Our target is the PRC barrel domain of ribosome maturation factor RimM.

Here is its sequence: DDQYYYDEIIDSTVVDLDGNKIGVVKEIMETGANDVWIVQRDGQSDALIPMIDDVVKSVDVDAKLITIDALEGL

And here is the minibinder we start from: QSFRTRLDRFKTPEARKAEVARRNRLVEEQIAKALEQADKGNYSSAEHHLHIAGAIQNSIDPNMQRIRDLTASVVAQEEAAKANQ

Computed backbone of the complex, before any changes:
Amino acid sequence: DDQYYYDEIIDSTVVDLDGNKIGVVKEIMETGANDVWIVQRDGQSDALIPMIDDVVKSVDVDAKLITIDALEGL
Amino acid sequence: QSFRTRLDRFKTPEARKAEVARRNRLVEEQIAKALEQADKGNYSSAEHHLHIAGAIQNSIDPNMQRIRDLTASVVAQEEAAKANQ
Repeated sequence: DDQYYYDEIIDSTVVDLDGNKIGVVKEIMETGANDVWIVQRDGQSDALIPMIDDVVKSVDVDAKLITIDALEGL
Repeated sequence: QSFRTRLDRFKTPEARKAEVARRNRLVEEQIAKALEQADKGNYSSAEHHLHIAGAIQNSIDPNMQRIRDLTASVVAQEEAAKANQ
């Protein structure tokens, strides 16, 4: 069950567990499995983040802040 | 009102074809990243990229998910058979 609206996630800042900025969510791709968040990064290709509990650790809709457990080589 | 991008929301054949092409490109990019990470020994990162590629591919061809699920089941049966020998 999806508990977030598009506008609550789009434009949210994505940070890793250490608080380092990864980028800003620009799109939510629905795949029929888990959703994939497309995160725009400064001077780098987009990062694709699967919406699964092992990766997405918190979503603060008021702060527009998403915390993920980012693996090396993202 | 849905806030997600789905293939069935592209009403014209041209729009749907363009989105399928985009998703195929993203799948190829994730596979390339997975191979790059595996070459560096970053196997967890490589597996993550392949997970993403599989999810996107599933939106284009749902039989791929079915094939993957069956493959995992067969591998588990093989491992169980070896453990009983």

All the structures and binding effects we discuss are computed predictions, not laboratory measurements.

## Mutant 1

We begin with binder Arg22 to Glu, in helix 2, where the arginine forms a salt bridge with target Glu27. The sequence containing this mutation is predicted to bind more loosely, so the starting design remains the current lead. The mutant cannot be placed reliably on the target, but the likely cause is that an attraction to Glu27 becomes a repulsion.

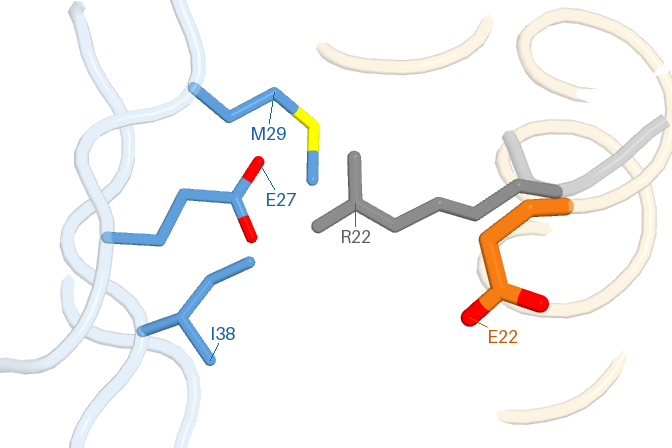
Binder Arg22 to Glu, with the old side chain gray, the new one orange, and target Glu27, Met29 and Ile38 blue. In every panel, a dashed line is a polar contact in that particular model; the description keeps to bonds found in a majority of the models.

## Mutant 2

Now we pair binder Arg4 to Asp with Arg22 to Gly. Arg4, in helix 1, makes salt bridges with target Glu30 and Asp35, as Arg22 does with Glu27. Set against the current lead, the predicted affinity comes out far behind. No trustworthy pose emerges. Both mutations remove positive charge facing an acidic surface, and glycine may also loosen helix 2, but we cannot separate their effects.

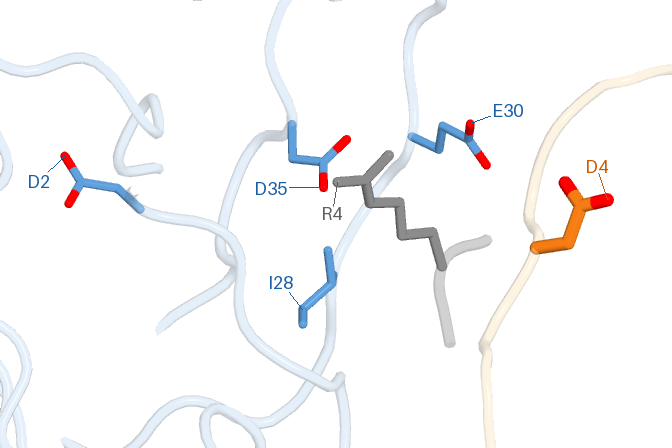
Binder Arg4 to Asp, with target Asp2, Ile28, Glu30 and Asp35.

## Mutant 3

Next come binder Phe3 to Leu and Arg23 to Leu. Phe3 only grazes target Ile28, while Arg23, in helix 2, lies against target Met29 and hydrogen bonds to the Glu30 backbone. This variant is a weaker predicted binder than the current lead. Its contacts are uncertain. Leucine's side chain cannot make that hydrogen bond, which makes position 23 a reasonable suspect.

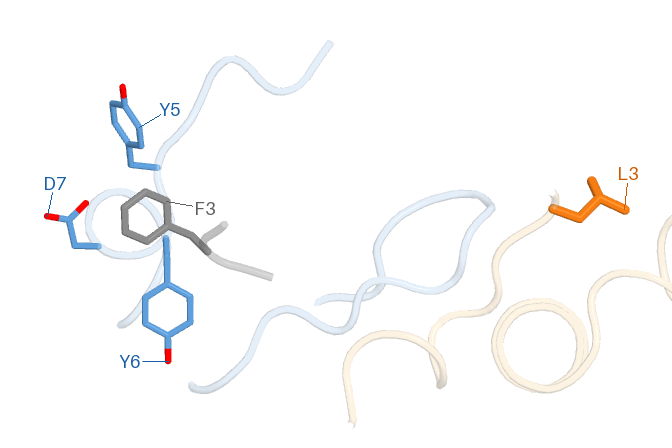
Binder Phe3 to Leu, overlaid on the earlier pose, with target Tyr5, Tyr6 and Asp7.

## Mutant 4

Here the binder takes Phe3 to Met, Thr5 to Tyr, Arg22 to Asn and Ser44 to Asn. Phe3 and Ser44 brush target Ile28 and Leu71 respectively, Thr5 pairs backbone to backbone with target Ile28 and Glu30, and Arg22 has its salt bridge. For this variant, the modelled strength of binding shrinks. We have no dependable structure, though losing Arg22 again could account for it.

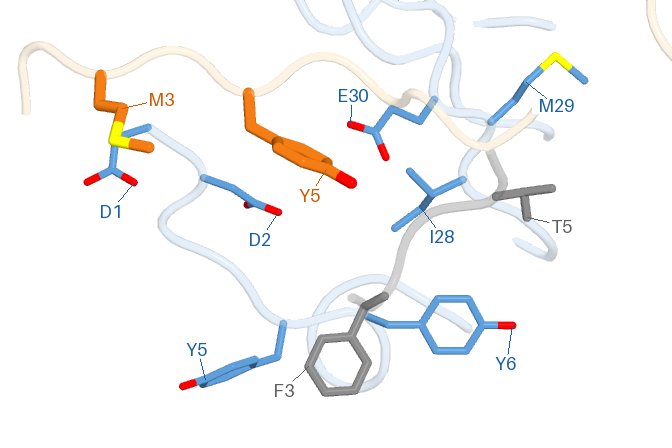
Binder Thr5 to Tyr and Phe3 to Met, overlaid on the earlier pose, with target residues including Tyr6, Ile28 and Glu30.

## Mutant 5

Consider binder Arg4 to Asn with Ala55 to Gln. Arg4 bridges to target Glu30 and Asp35, and Ala55, in helix 3, rests on target Thr31. By prediction, this variant may well bind as tightly as the current lead, which we keep. Gln55 hydrogen bonds to the backbone of target Asn34. Meanwhile the binder loses Arg4's salt bridges, Thr5's backbone pairing and His51's hydrogen bond to Asn34. Either those are worth little or the glutamine compensates.

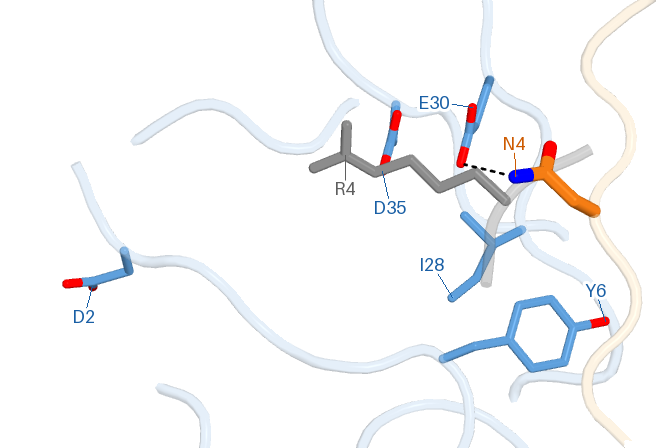
Binder Arg4 to Asn, with target residues including Ile28, Glu30 and Asp35.

## Mutant 6

This mutant combines binder Thr5 to Tyr, Arg9 to Leu, Ile52 to Tyr and Ser59 to Tyr. Thr5 has its backbone pairing, and loop residue Arg9 skims target Glu30. In helix 3, Ile52 sits on target Leu48 and Pro50, while Ser59 touches target Thr31 and shares a backbone hydrogen bond with it. Toward this target, the variant is expected to be a worse binder than the current lead. Its placement is unresolved; the bulky tyrosines may crowd the interface.

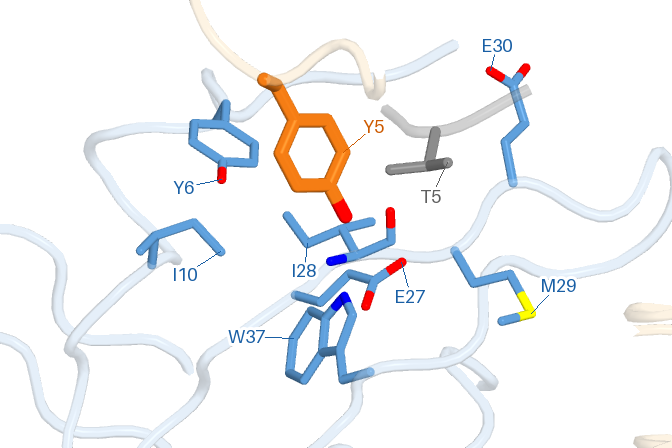
Binder Thr5 to Tyr, overlaid on the earlier pose, with target residues including Ile28, Glu30 and Trp37.

## Mutant 7

Now take binder Glu19 to Met and Ser44 to Asp. Glu19, in helix 2, lies near the like charge of target Glu27, and Ser44, in helix 3, just reaches target Leu71. The sequence containing both is predicted to bind much more loosely. We get no reliable pose, and the old contacts do not explain so large a drop.

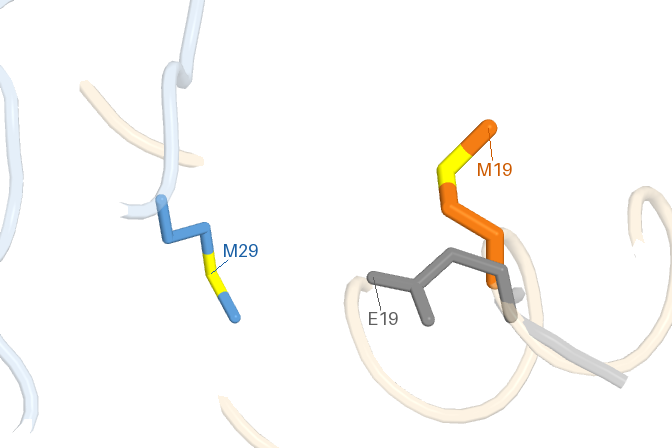
Binder Glu19 to Met, overlaid on the earlier pose, with target Met29.

## Mutant 8

Here is a single mutation, binder Ile52 to Glu, at the contact with target Leu48 and Pro50. Its computed affinity falls far behind that of the current lead. The new contacts are unknown, but pressing a carboxylate against nonpolar side chains would strip away its water without offering a partner. This position probably needs to be hydrophobic.

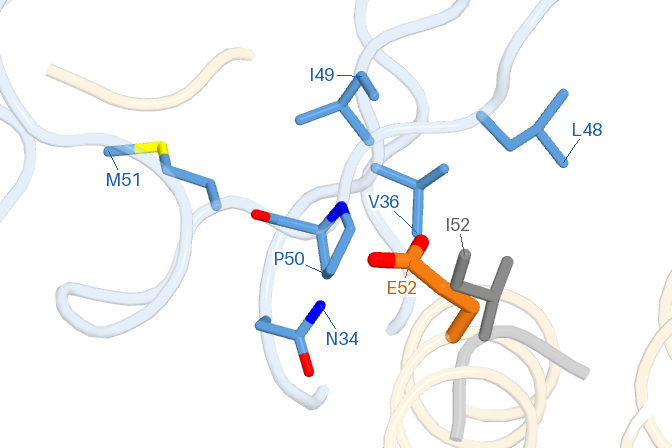
Binder Ile52 to Glu, overlaid on the earlier pose, with target residues including Val36, Leu48 and Pro50.

## Mutant 9

Binder Arg4 to Glu reverses the charge that pairs with target Glu30 and Asp35. In predicted binding, this variant is about the same as the current lead, so we stay with the starting design. Glu4 now leans on target Tyr6, and both the salt bridges and binder Thr5's backbone pairing disappear. Those contacts look dispensable, which suggests that Arg22 was the costlier loss in mutant 2.

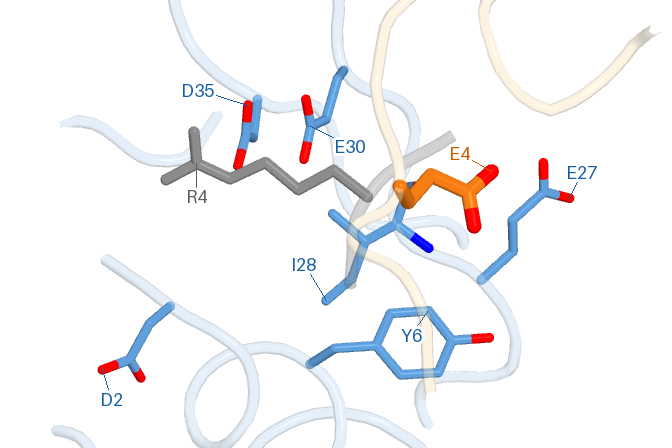
Binder Arg4 to Glu, with target residues including Tyr6, Glu30 and Asp35.

## Mutant 10

We turn to binder His49 to Phe, in helix 3. The histidine hydrogen bonds to the backbone of target Gly73 and touches Leu74. For this variant, the predicted strength of binding grows greatly, and it becomes the current lead.

Phe49 lies against both target residues, and binder Lys33 now supplies a hydrogen bond to the Gly73 backbone. A nonpolar ring probably suits this end of the target better, especially when another side chain can satisfy the backbone.

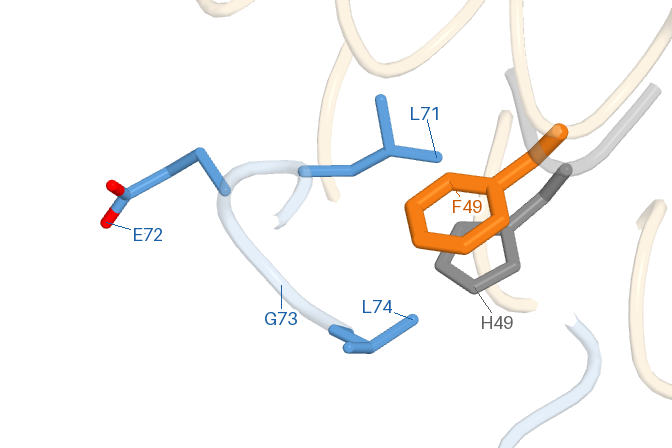
Binder His49 to Phe, with target Leu71, Glu72, Gly73 and Leu74.

## Mutant 11

Keeping Phe49, we add binder His51 to Leu and Ala55 to Ser. His51 hydrogen bonds to target Asn34, and Ala55 contacts target Thr31. This variant may well bind more tightly than the current lead, according to the prediction, and we carry both mutations forward.

Leu51 meets target Pro50 and Ile52, Ser55 stays on Thr31, and the binder's own Ile52 gains contact with target Val36. Broader hydrophobic packing is a plausible explanation, although neither mutation is tested alone.

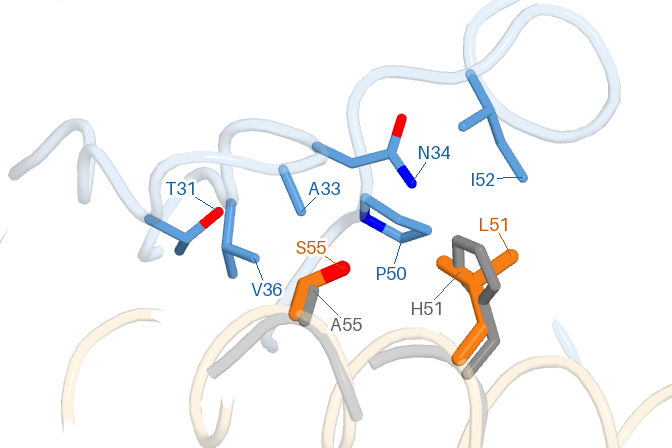
Binder Ala55 to Ser and His51 to Leu, with target residues including Thr31, Asn34, Pro50 and Ile52.

## Mutant 12

Still in helix 3, we have binder Glu47 to Gln and Asn58 to Leu. Glu47 has no lasting target contact, while Asn58 hydrogen bonds to the backbone of target Thr31. The variant is modelled as about as good a binder as the current lead, and is set aside. Leu58 only grazes target Thr31 and Ala33, and binder Arg6 settles against target Thr31 and Gly32. The hydrogen bond appears replaceable.

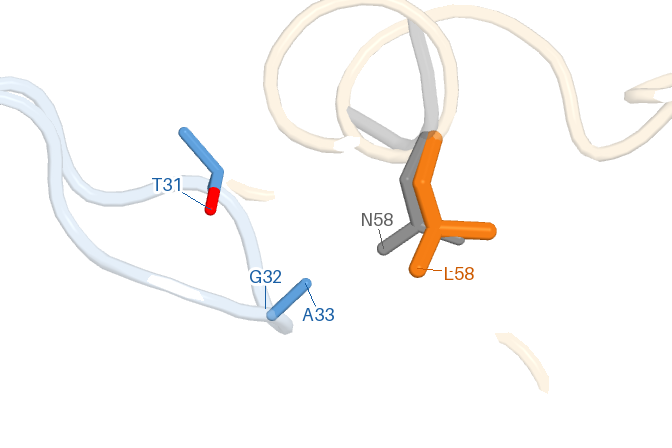
Binder Asn58 to Leu, with target Thr31, Gly32 and Ala33.

## Mutant 13

Now helix 3 of the binder takes His48 to Ile, Ile52 to Val, Asn58 to Leu and Ile60 to Val. His48 touches target Leu71, and Ile52 covers target Val36, Leu48 and Pro50. Asn58 has its hydrogen bond, and Ile60 makes no stable contact. The sequence containing these mutations is predicted to bind more tightly and becomes the current lead.

Ile48 reaches target Val55 as well as Leu71, Val52 keeps the same partners, and Val60 stays off the target. Binder Leu58 and Arg6 behave as in mutant 12. Helix 3 may fit the nonpolar surface better, but the credit belongs to the set.

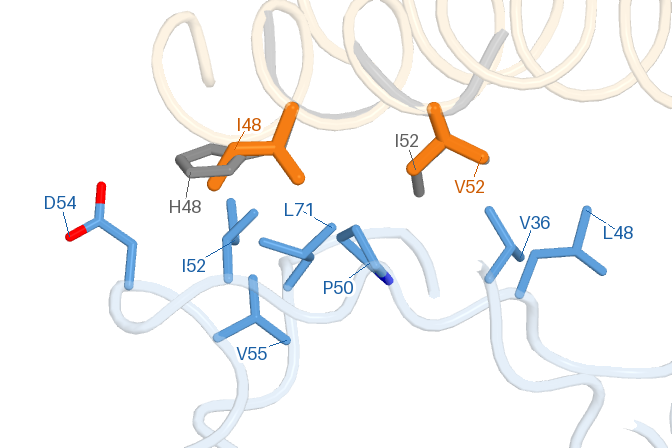
Binder Ile52 to Val and His48 to Ile, with target residues including Val36, Leu48, Pro50, Val55 and Leu71.

## Mutant 14

Back in helix 2, we combine binder Arg22 to Tyr with Gln30 to Trp. Arg22 pairs with target Glu27, and Gln30 rests on target Leu48. The predicted affinity comes out behind the current lead's. Trp30 spreads over target Ala47, Leu48 and Leu74, while Tyr22 hardly reaches target Met29 and Ile38. The added packing apparently does not make up for the missing salt bridge.

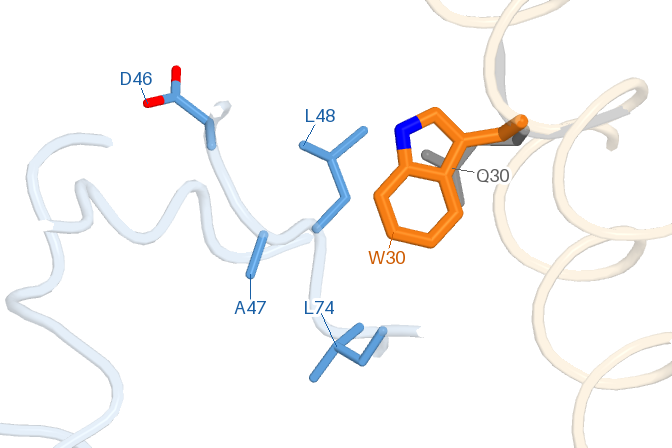
Binder Gln30 to Trp, with target Asp46, Ala47, Leu48 and Leu74.

## Mutant 15

Next are binder Ser55 to Ala and Leu58 to Tyr. Ser55 sits on target Thr31, and Leu58 lightly touches target Thr31 and Ala33. In computed binding, this variant is much like the current lead, which stays. Ala55 keeps the Thr31 contact, and Tyr58 lies on target Gly32. The serine hydroxyl seems to matter little, hinting that Leu51 was the more useful change in mutant 11.

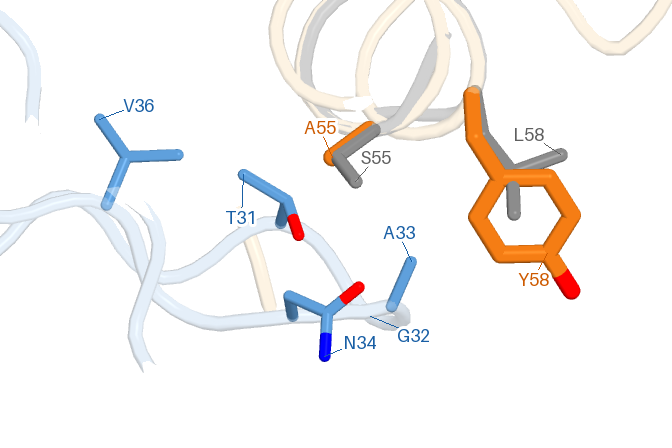
Binder Ser55 to Ala and Leu58 to Tyr, with target residues including Thr31, Gly32 and Ala33.

## Mutant 16

This one carries binder Lys17 to Met, Arg23 to Lys, Phe49 to His and Leu51 to Phe. Lys17 has no regular target partner, and Arg23 engages target Met29 and Glu30. Phe49 contacts target Leu71, Gly73 and Leu74, and Leu51 in the current lead touches target Asn34. For this variant, the expected strength of binding shrinks.

Lys23 preserves the arginine's contacts, and Phe51 adds target Pro50 and Ile52. His49 takes back the Gly73 hydrogen bond from binder Lys33 and loses Leu71. Since that undoes mutant 10, it is the likeliest cause.

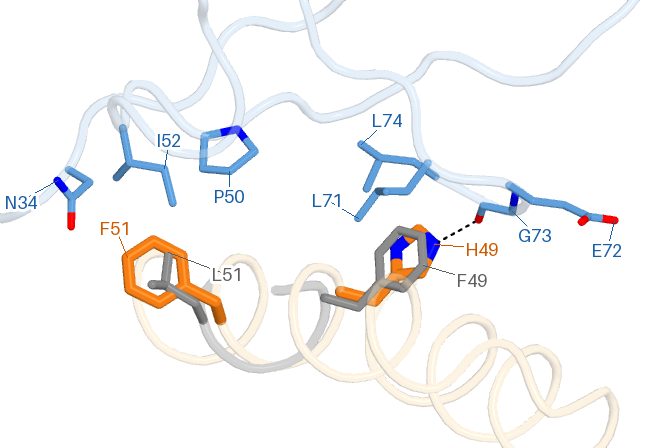
Binder Phe49 to His and Leu51 to Phe, with target residues including Asn34, Pro50, Gly73 and Leu74.

## Mutant 17

Here we have binder Leu7 to Ala, Ile48 to Thr, Ser55 to Ala and Gln77 to Lys. Leu7 and Gln77 make no consistent target contact, Ile48 touches target Val55 and Leu71, and Ser55 touches target Thr31. The prediction is that this variant may well bind as tightly as the current lead, which we retain. Thr48 keeps only Leu71, Ala55 keeps Thr31, and binder Arg6 leaves target Thr31 and Gly32. Position 48 seems to tolerate a smaller branched side chain.

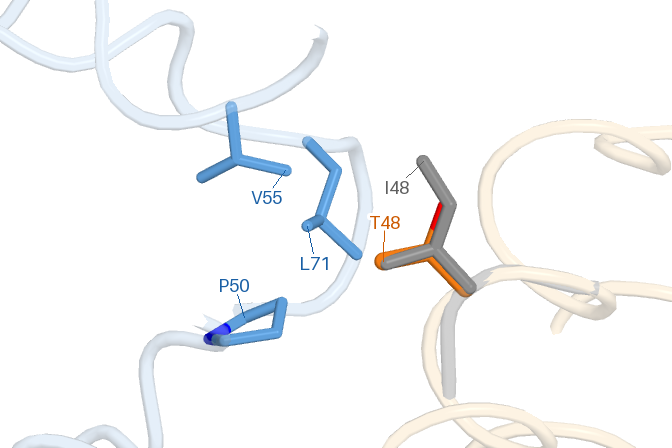
Binder Ile48 to Thr, with target Pro50, Val55 and Leu71.

## Mutant 18

Now consider binder Arg6 to Gln, Arg22 to Glu, Phe49 to Leu and Leu51 to Pro. On the target, the old residues contact, in turn, Thr31 and Gly32, Glu27, the Leu71 to Leu74 loop, and Asn34. Toward this target, the variant is predicted to be a far worse binder than the current lead.

The pose shifts. Gln6 and Leu49 keep only some of those partners, Glu22 and Pro51 have none, and binder Lys33 loses its hydrogen bond. Proline probably distorts helix 3, on top of a charge reversal that was unfavorable by itself.

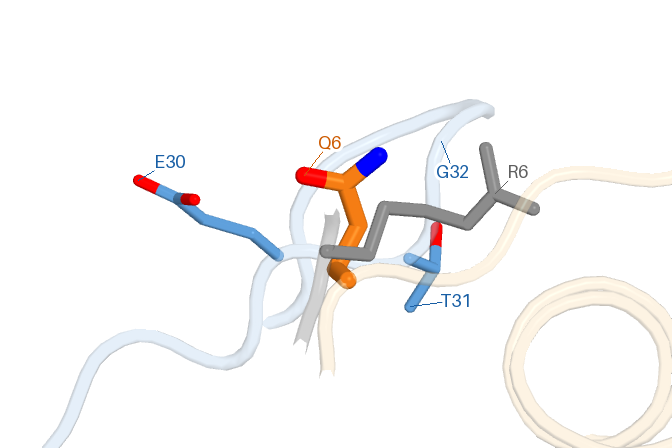
Binder Arg6 to Gln, with target Glu30, Thr31 and Gly32.

## Mutant 19

This mutant has binder Arg9 to Tyr, Arg22 to Ile, Lys33 to Asp and Val52 to Ile. In the current lead, both arginines bridge to target Glu27, Lys33 bonds to the target's Gly73 backbone, and Val52 covers target Val36, Leu48 and Pro50. The sequence containing these mutations is predicted to bind more loosely.

Ile52 keeps valine's partners, but the other new residues make no steady contact, and binder Phe49 loses target Leu74. Removing positive side chains and their polar bonds is the probable reason.

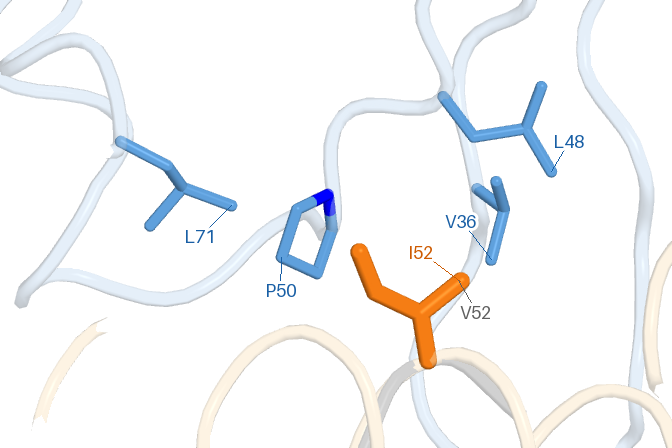
Binder Val52 to Ile, with target Val36, Leu48, Pro50 and Leu71.

## What this target wants

The best design overall is mutant 13, with a confidently modelled interface and far better predicted binding than the start. It carries His48 to Ile, His49 to Phe, His51 to Leu, Ile52 to Val, Ala55 to Ser, Asn58 to Leu and Ile60 to Val, all in helix 3.

Here is its sequence: QSFRTRLDRFKTPEARKAEVARRNRLVEEQIAKALEQADKGNYSSAEIFLLVAGSIQLSVDPNMQRIRDLTASVVAQEEAAKANQ

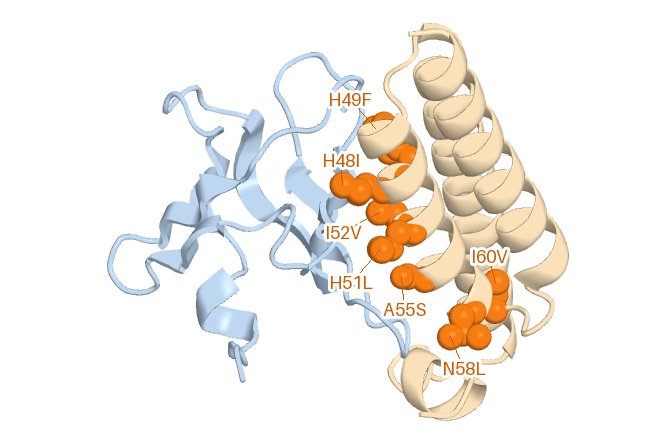
The whole final complex, with the target pale blue, the binder pale orange, and side chains that differ from the start as orange spheres.

The predictions favor a hydrophobic face on binder helix 3. The clearest evidence is for phenylalanine at 49, against target Leu71, Gly73 and Leu74. Alongside it, they favor valine or isoleucine at 52, over target Val36, Leu48 and Pro50. Leucine at 51 and isoleucine at 48 fit too, though their support comes only from combined mutations.

They also favor positive side chains on helix 2, above all Arg22 facing target Glu27: every mutant that replaces it has weaker predicted binding. With less direct evidence, they favor keeping binder Arg23 and Lys33, which bond to the target backbone at Glu30 and Gly73. Binder positions 4, 55 and 58 are more forgiving.

The predictions argue against an acid at binder position 22 or 52 and against histidine at 49. More tentatively, since these come with other mutations, they argue against proline at 51, tyrosine at 52 and aspartate at 33 or 44.